# Mutating a minibinder against a bacterial MaoC-like domain-containing protein

Target, a MaoC-like domain-containing protein: MPSTTYSVGEVFTKTFEFNAQNVKQFAALAGDYSPLHHDEEFARNSRFGGLIVSGTHYSALMMGMVGSYLTERGTGLGLEFNFQFRRAVLANDQVTADWVIKKIEPASKLGGDLISLHGELRNSTGELCVMAESKSLVMPSERI

Starting minibinder: GRPRLTIAFKSKSPELEEQVQDYVDEINDAESMKEAMELLNEMFDLIEDYLDENEDDVEVQASPDAYADLSYQIMQMFSQ

In silico complex, binder last:
Amino acid sequence: MPSTTYSVGEVFTKTFEFNAQNVKQFAALAGDYSPLHHDEEFARNSRFGGLIVSGTHYSALMMGMVGSYLTERGTGLGLEFNFQFRRAVLANDQVTADWVIKKIEPASKLGGDLISLHGELRNSTGELCVMAESKSLVMPSERI
Amino acid sequence: GRPRLTIAFKSKSPELEEQVQDYVDEINDAESMKEAMELLNEMFDLIEDYLDENEDDVEVQASPDAYADLSYQIMQMFSQ
């Protein structure tokens, strides 16, 4: 008996915008004090030409996408995430993150399904900045 | 002697691995921090160009944090 209404191949997408203020605030909250996320003069003189978004920042955003999406039709619990950081994101840029459901496996002892997802985050010119894999447990939150 | 830059770079492309190691060797032979940093920037430009054509090479690890760490190591090379 299926315990979820999700399907392999489902895609969900979100766009995020950044600015210097929110990049600095998030990096500080995450404990990442690299001058590339905080010191505008240092970052301007780097190969990036300006502040860059911390990996902790857009990883948290991508994780939040999965949590929010999987609670729309049931109860979702994030089990693991793997991120590969491939290209910097400038603090004044816009990114688009996509997740696709790659696999759904029964987790009958827990009354739900294990969902494997592949994620990609791309900058405004379409370049891949983050590649991700995740696994979540989903259970029905309502029996009708 | 000054500290040497070392890197454990992996890729599905043996050609890219060789090119990256060539850059590391050139950085270790650089006569100034400016020269070493220019070589580091060229190396990362090469890696990013490769990734634009080979997005599925999950073995490549060339994050912004890796660049920052290597930049710091280069500064250490010239601080003695």

All structures and binding effects described here were predicted by computation, not measured.

## D45N and E55D

The variant combining D45N and E55D underperformed the starting design in silico. Binder Asp45 had formed a salt bridge with target Arg47, while binder Glu55 paired with target Arg122 and touched Arg86 and Leu128. No reliable pose emerged, and either the lost charge or the shortened side chain could have been responsible.

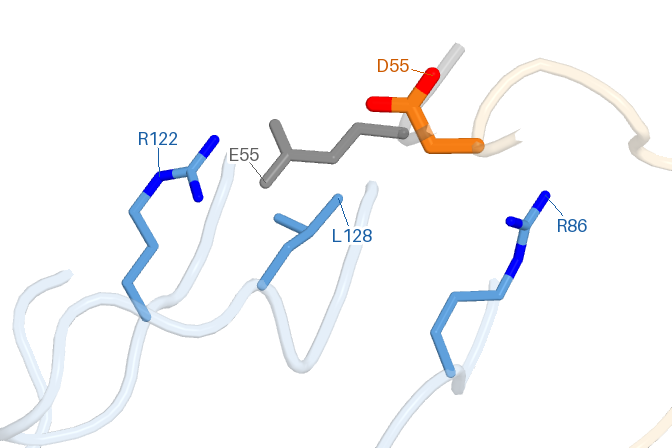
E55D beside target Arg86, Arg122 and Leu128, with the old side chain gray, the new one orange and target residues blue. Here and below, any dashes link polar atoms that lie close in one sampled model; only those that persist from model to model count as bonds in the text.

## D65L

The calculation disfavored D65L. Asp65, in the binder's third helix, had no consistent target contact, and the leucine variant could not be placed with confidence, so the contacts offered no explanation.

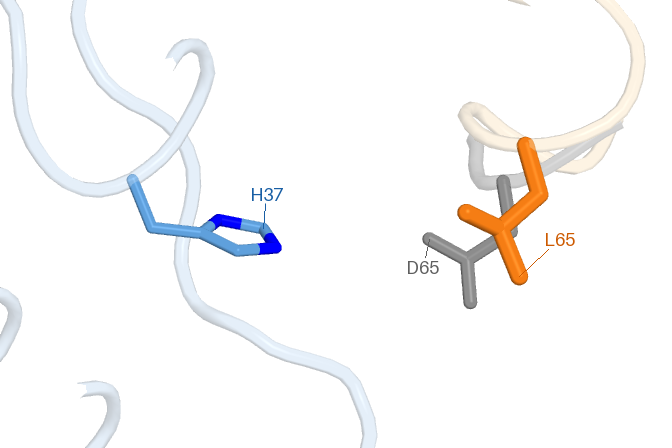
D65L near target His37.

## L51E

L51E underperformed in silico. Leu51, in the binder's second helix, had rested against target Arg86, and the variant's pose was uncertain. An acid might seem a natural partner for arginine, but this position probably needed nonpolar contact with the hydrocarbon part of that side chain.

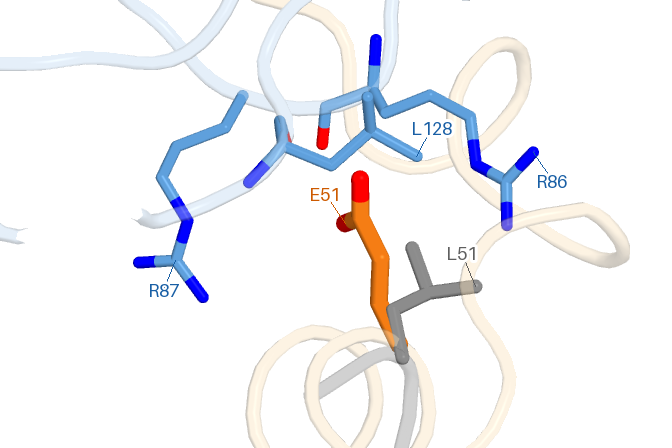
L51E overlaid on the earlier pose, with target Arg86, Arg87 and Leu128.

## E48Q

E48Q was favored by the calculation and became the running best. Glu48, in the binder's second helix, had formed salt bridges with target Arg47 and Arg87. Glutamine gave these up but still lay against Arg87, and it hydrogen-bonded to the target backbone at Arg86. Its amide can donate a hydrogen bond where a carboxylate cannot, which may explain the gain. Contacts shifted elsewhere too, with binder Glu55 losing its salt bridge to target Arg122.

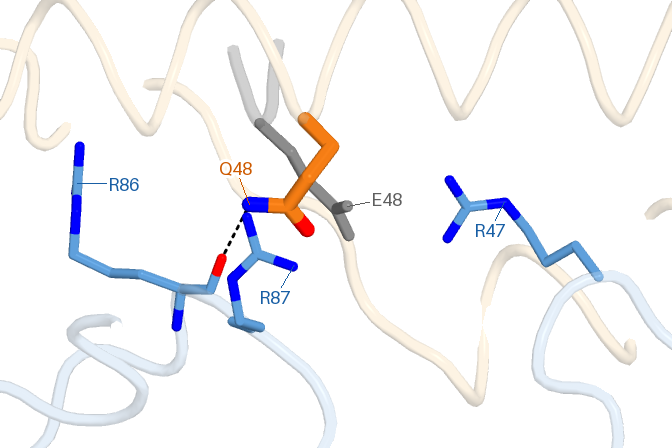
E48Q with target Arg47, Arg86 and Arg87.

## E55D and Y67K

Pairing E55D with Y67K was strongly disfavored by the calculation, and no dependable pose remained. Binder Glu55 had touched target Leu128. Tyr67, in the binder's third helix, had covered target Ser46, Arg47 and Phe48 and hydrogen-bonded to the Arg47 backbone. Swapping that ring for a positive charge beside an arginine was a plausible cause, though it was not tested alone.

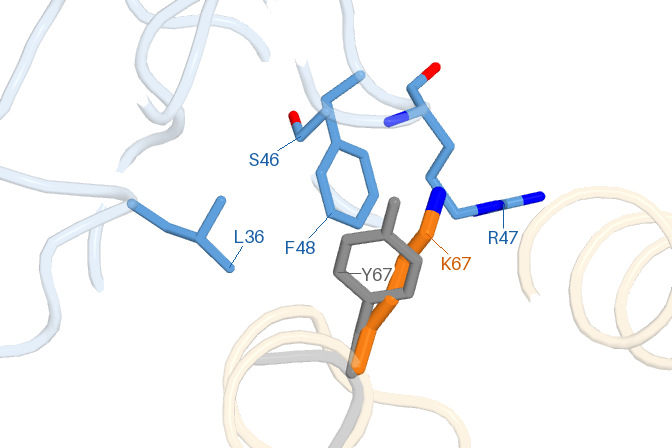
Y67K overlaid on the earlier pose, with target Leu36, Ser46, Arg47 and Phe48.

## Q48W and V60D

In silico, Q48W with V60D underperformed badly. Binder Gln48 had bonded to the target's Arg86 backbone, whereas Val60, in the binder's loop, had no stable contact. Tryptophan may have been too bulky, but with two mutations and no trustworthy pose, that remained a guess.

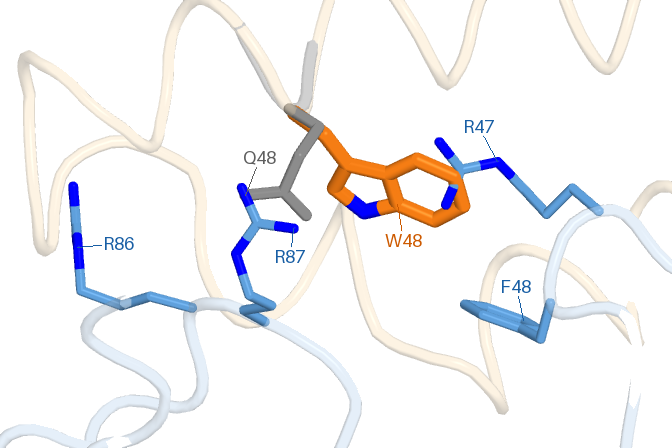
Q48W overlaid on the earlier pose, with target Arg47, Phe48, Arg86 and Arg87.

## D45T and Q61N

The calculation disfavored D45T plus Q61N. Binder Thr45 only grazed target Arg47, where aspartate had made a salt bridge, and binder Phe44 lost a backbone hydrogen bond to the same arginine. Binder position 61 had no lasting contact either way, so the missing acid seemed the likelier cause.

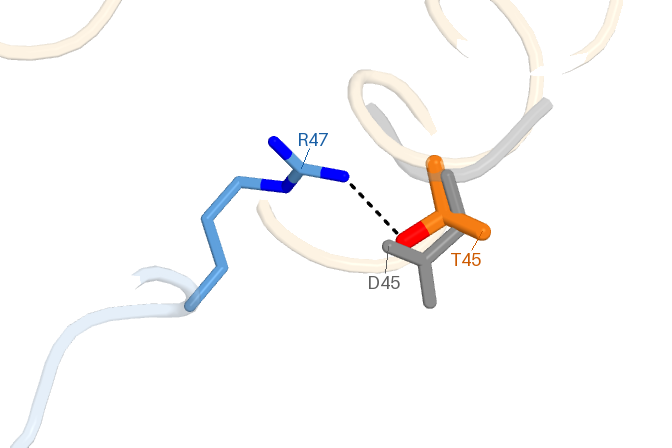
D45T beside target Arg47.

## Q48N and P64I

Q48N together with P64I fell far short of the running best in silico and gave no reliable pose. Asparagine may have been too short to reach the target's Arg86 backbone as glutamine did. Binder Pro64 had also fitted against target Phe48 and Ile52 from the start of the third helix, where proline often suits the backbone. Either mutation could have done the damage.

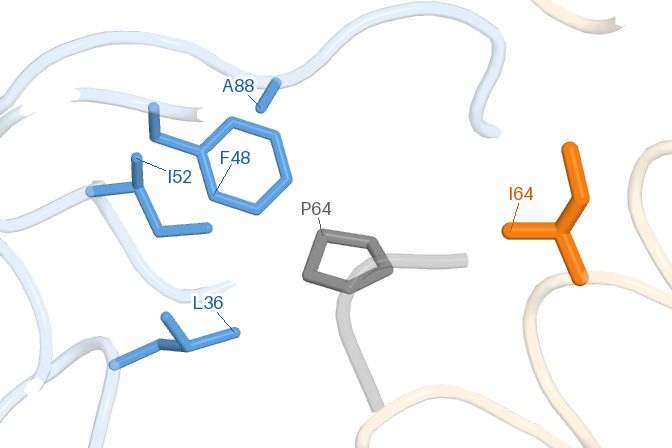
P64I overlaid on the earlier pose, with target Leu36, Phe48, Ile52 and Ala88.

## D57Y

D57Y was disfavored by the calculation. Asp57, in the binder's loop, had made a backbone hydrogen bond to target Arg86. Tyrosine leaned on target Gln84 instead, while binder Val58 lost that contact and binder Glu55 left target Leu128. The ring apparently rearranged the loop, and new bonds from binder Leu51 and Asp56 to Arg86 did not compensate.

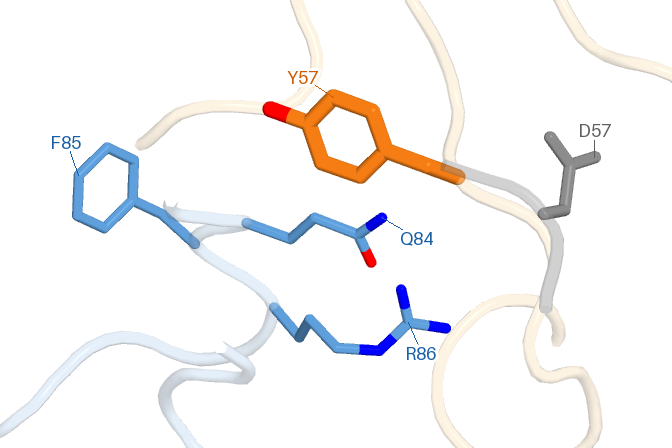
D57Y with target Gln84, Phe85 and Arg86, the old binder overlaid on the new pose.

## D52N

D52N underperformed the running best in silico. The salt bridge from binder Asp52 to target Arg87 became a neutral hydrogen bond, and binder Tyr67 and Ala68 lost contacts, although Glu55 regained some. Since the two side chains are nearly the same size, the charge probably mattered.

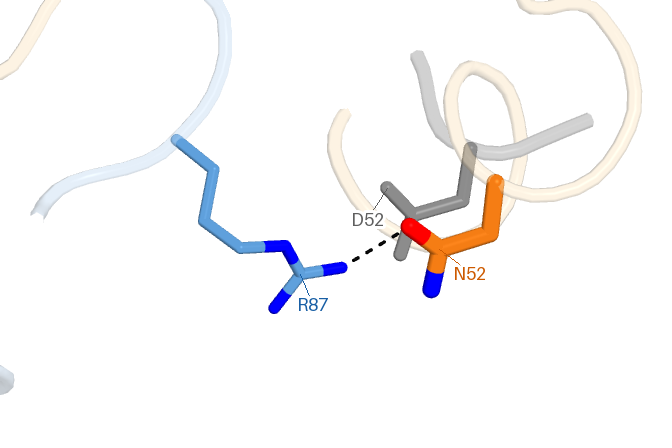
D52N beside target Arg87.

## E55P

The calculation favored E55P, which joined E48Q in the running best. In the binder's loop, Glu55 had been touching only target Leu128. Proline contacted both Leu128 and Met131 and made a backbone hydrogen bond to target Arg86. Its nonpolar ring may have suited those hydrophobic neighbors while also stiffening the loop.

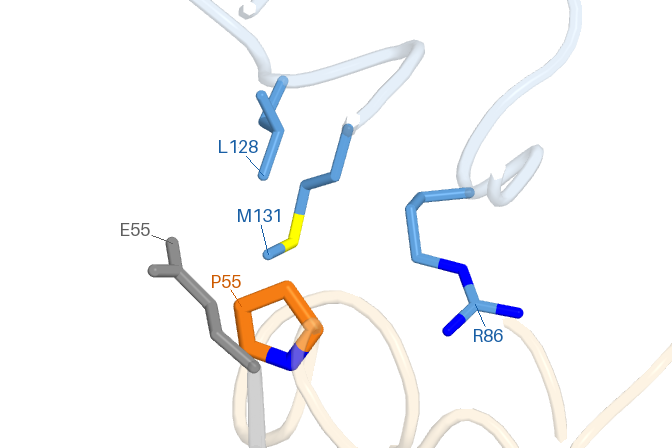
E55P with target Arg86, Leu128 and Met131.

## D45Y and L51Y

The double mutation D45Y and L51Y underperformed by a wide margin in silico, leaving the pose unresolved. It removed the binder's acid opposite target Arg47 and replaced the leucine against target Arg86 with a larger ring. Lost charge, crowding or both could have contributed.

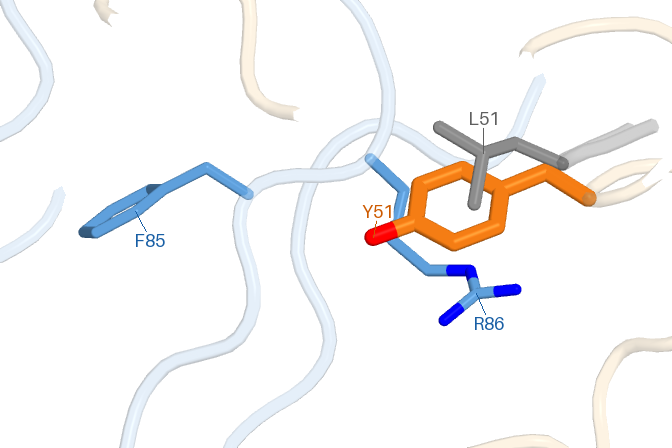
L51Y near target Phe85 and Arg86.

## M75K

M75K performed about level with the running best in silico and was not kept. Either side chain, in the binder's third helix, merely brushed target Phe42. Binder Tyr72 lost its contacts with target Pro35 and Phe42 at no evident cost, suggesting that this edge contributed little in that design.

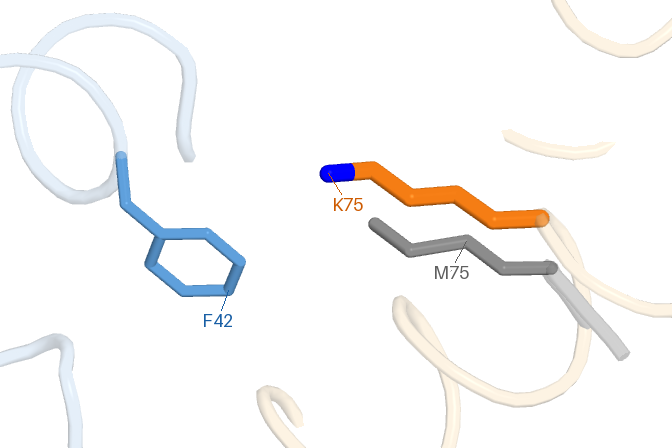
M75K near target Phe42.

## L51I

L51I outperformed the running best in silico and was carried forward. Isoleucine kept the binder's nonpolar contact with target Arg86 and added a backbone hydrogen bond to it. Binder Asn54 also bonded to Arg86, while Pro55 and Val60 stopped doing so, and binder Met75 settled against target Phe42. The branched shape may have seated the helix better, though with so many shifts the cause was unclear.

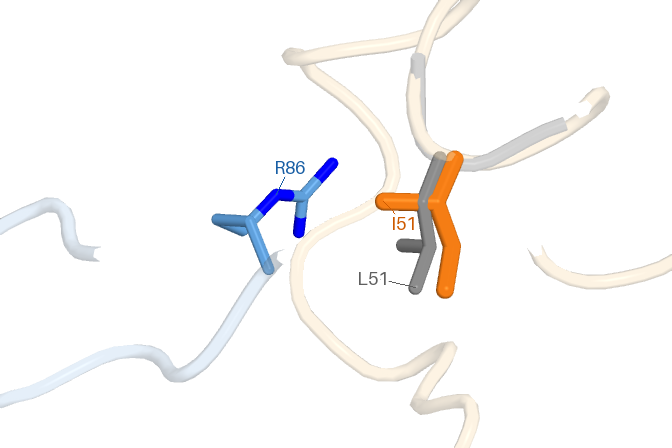
L51I beside target Arg86.

## Q48R

The calculation heavily disfavored Q48R and produced no credible pose. Binder Gln48 had rested on target Arg87 and bonded to the Arg86 backbone. A longer, positive side chain was probably repelled by the target's arginines, in a spot that had accepted both glutamate and glutamine.

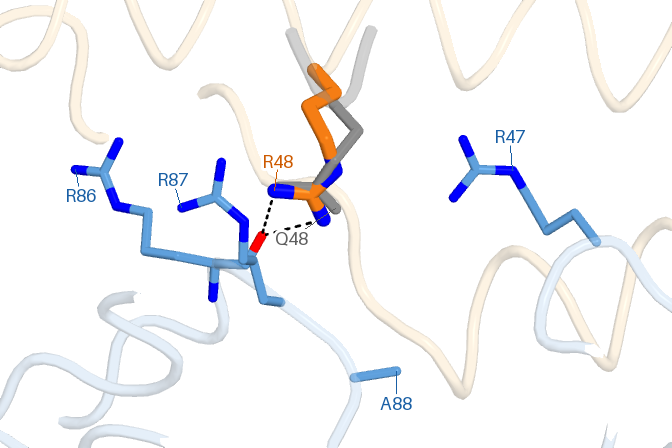
Q48R with target Arg47, Arg86, Arg87 and Ala88.

## S71M and Y72T

S71M with Y72T was favored by the calculation, and both entered the running best. In the binder's third helix, Ser71 had scarcely reached target Phe42, whereas methionine spread across Phe42, Asn45 and Ser46. Binder Thr72 gave up most of tyrosine's contact with target Pro35 and Phe42. The long, flexible methionine plausibly filled unused space, but neither mutation was tested separately.

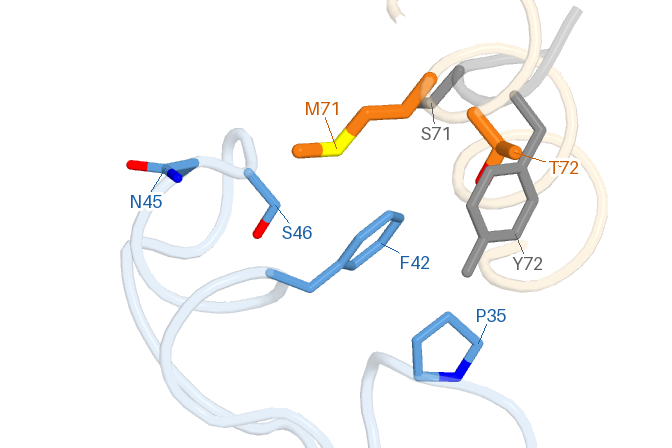
S71M and Y72T with target Pro35, Phe42, Asn45 and Ser46.

## N41F

N41F underperformed sharply in silico. Asn41, in the binder's second helix, had touched target Arg47, and phenylalanine reached Ser46 as well. However, binder Ala68 lost target Phe42 and binder Met71 lost target Asn45. The ring may have gained local contact at the expense of the third helix's fit.

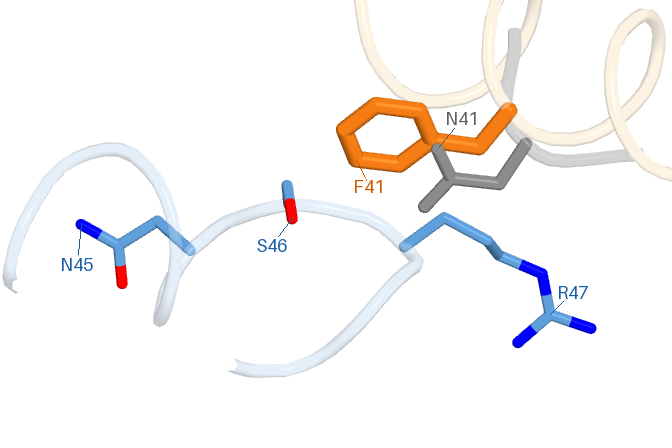
N41F with target Asn45, Ser46 and Arg47.

## D65Q and Y67M

D65Q combined with Y67M was strongly disfavored by the calculation. Glutamine removed the like-charge pairing of binder Asp65 with target Asp32 but made only glancing contacts. Binder Met67 stayed on target Arg47 and Phe48 and reached Leu36, yet lacked tyrosine's Ser46 contact and its bond to the Arg47 backbone. Binder Ala68 also lost target Leu36 and Phe42. Losing the tyrosine was a likely contributor, although the mutations' effects could not be separated.

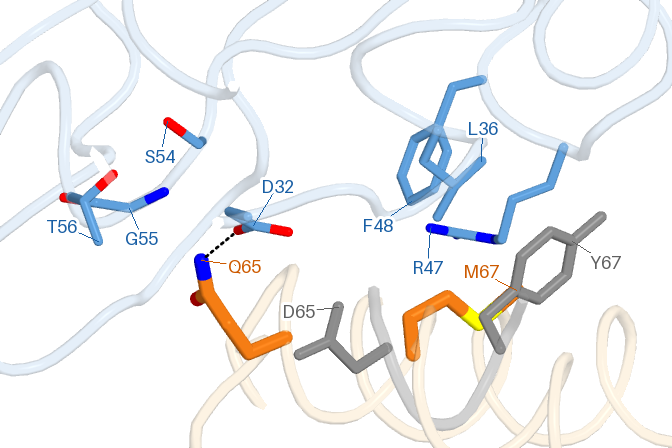
Y67M and D65Q with target Asp32, Leu36, Arg47, Phe48, Ser54, Gly55 and Thr56.

## F44P

In silico, F44P greatly underperformed the running best, with no convincing pose. Binder Phe44 had lain against target Arg47. Proline removed that aromatic surface and, lacking a backbone NH, probably distorted the second helix as well.

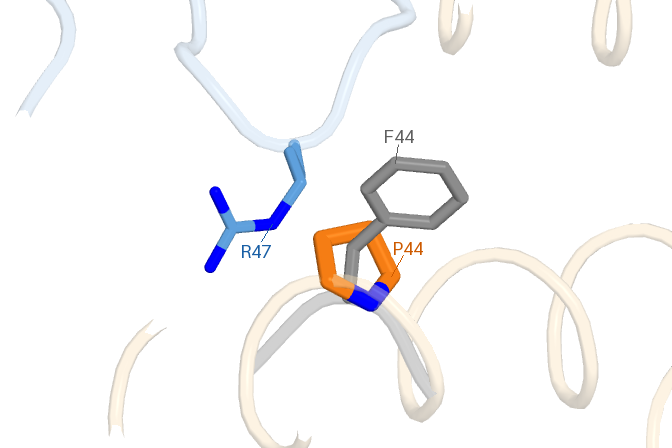
F44P beside target Arg47.

## What the predictions favor against this target

The best design carried E48Q, L51I, E55P, S71M and Y72T. It far outperformed the start in silico and had a confidently predicted interface.

Its sequence: GRPRLTIAFKSKSPELEEQVQDYVDEINDAESMKEAMELLNEMFDLIQDYIDENPDDVEVQASPDAYADLMTQIMQMFSQ

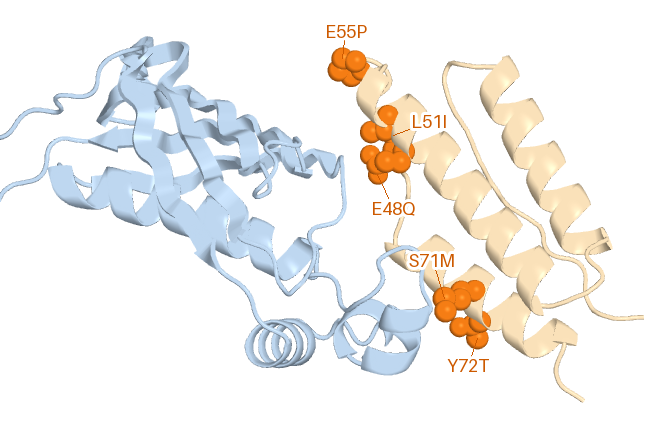
The final complex, with the target pale blue, the binder pale orange and side chains that differ from the start as orange spheres.

Against the target's arginines, the predictions favored a mix of charge, hydrogen bonding and nonpolar contact. Binder Asp45 and Asp52 supplied acids for target Arg47 and Arg87, with more direct support for Asp52, which was mutated alone. Binder position 48 did best with glutamine bonding to the target's Arg86 backbone, and position 51 with isoleucine against that arginine. Binder Asn41 and Phe44 flanked target Arg47, and proline suited binder loop position 55.

The target's surface around Leu36, Phe42, Phe48 and Ile52 was covered by binder Pro64, Tyr67, Ala68, Met71 and Met75. Here the predictions favored designs with largely nonpolar side chains and a tyrosine able to bond to the target's Arg47 backbone, though the evidence came mostly from paired mutations.

On the binder, the calculations argued against neutralizing the two acids, a positive charge at 48, an acid at 51, large rings at 41 or 57, and proline at 44. Both variants replacing Asp65 also underperformed, even though it ended up near target Asp32.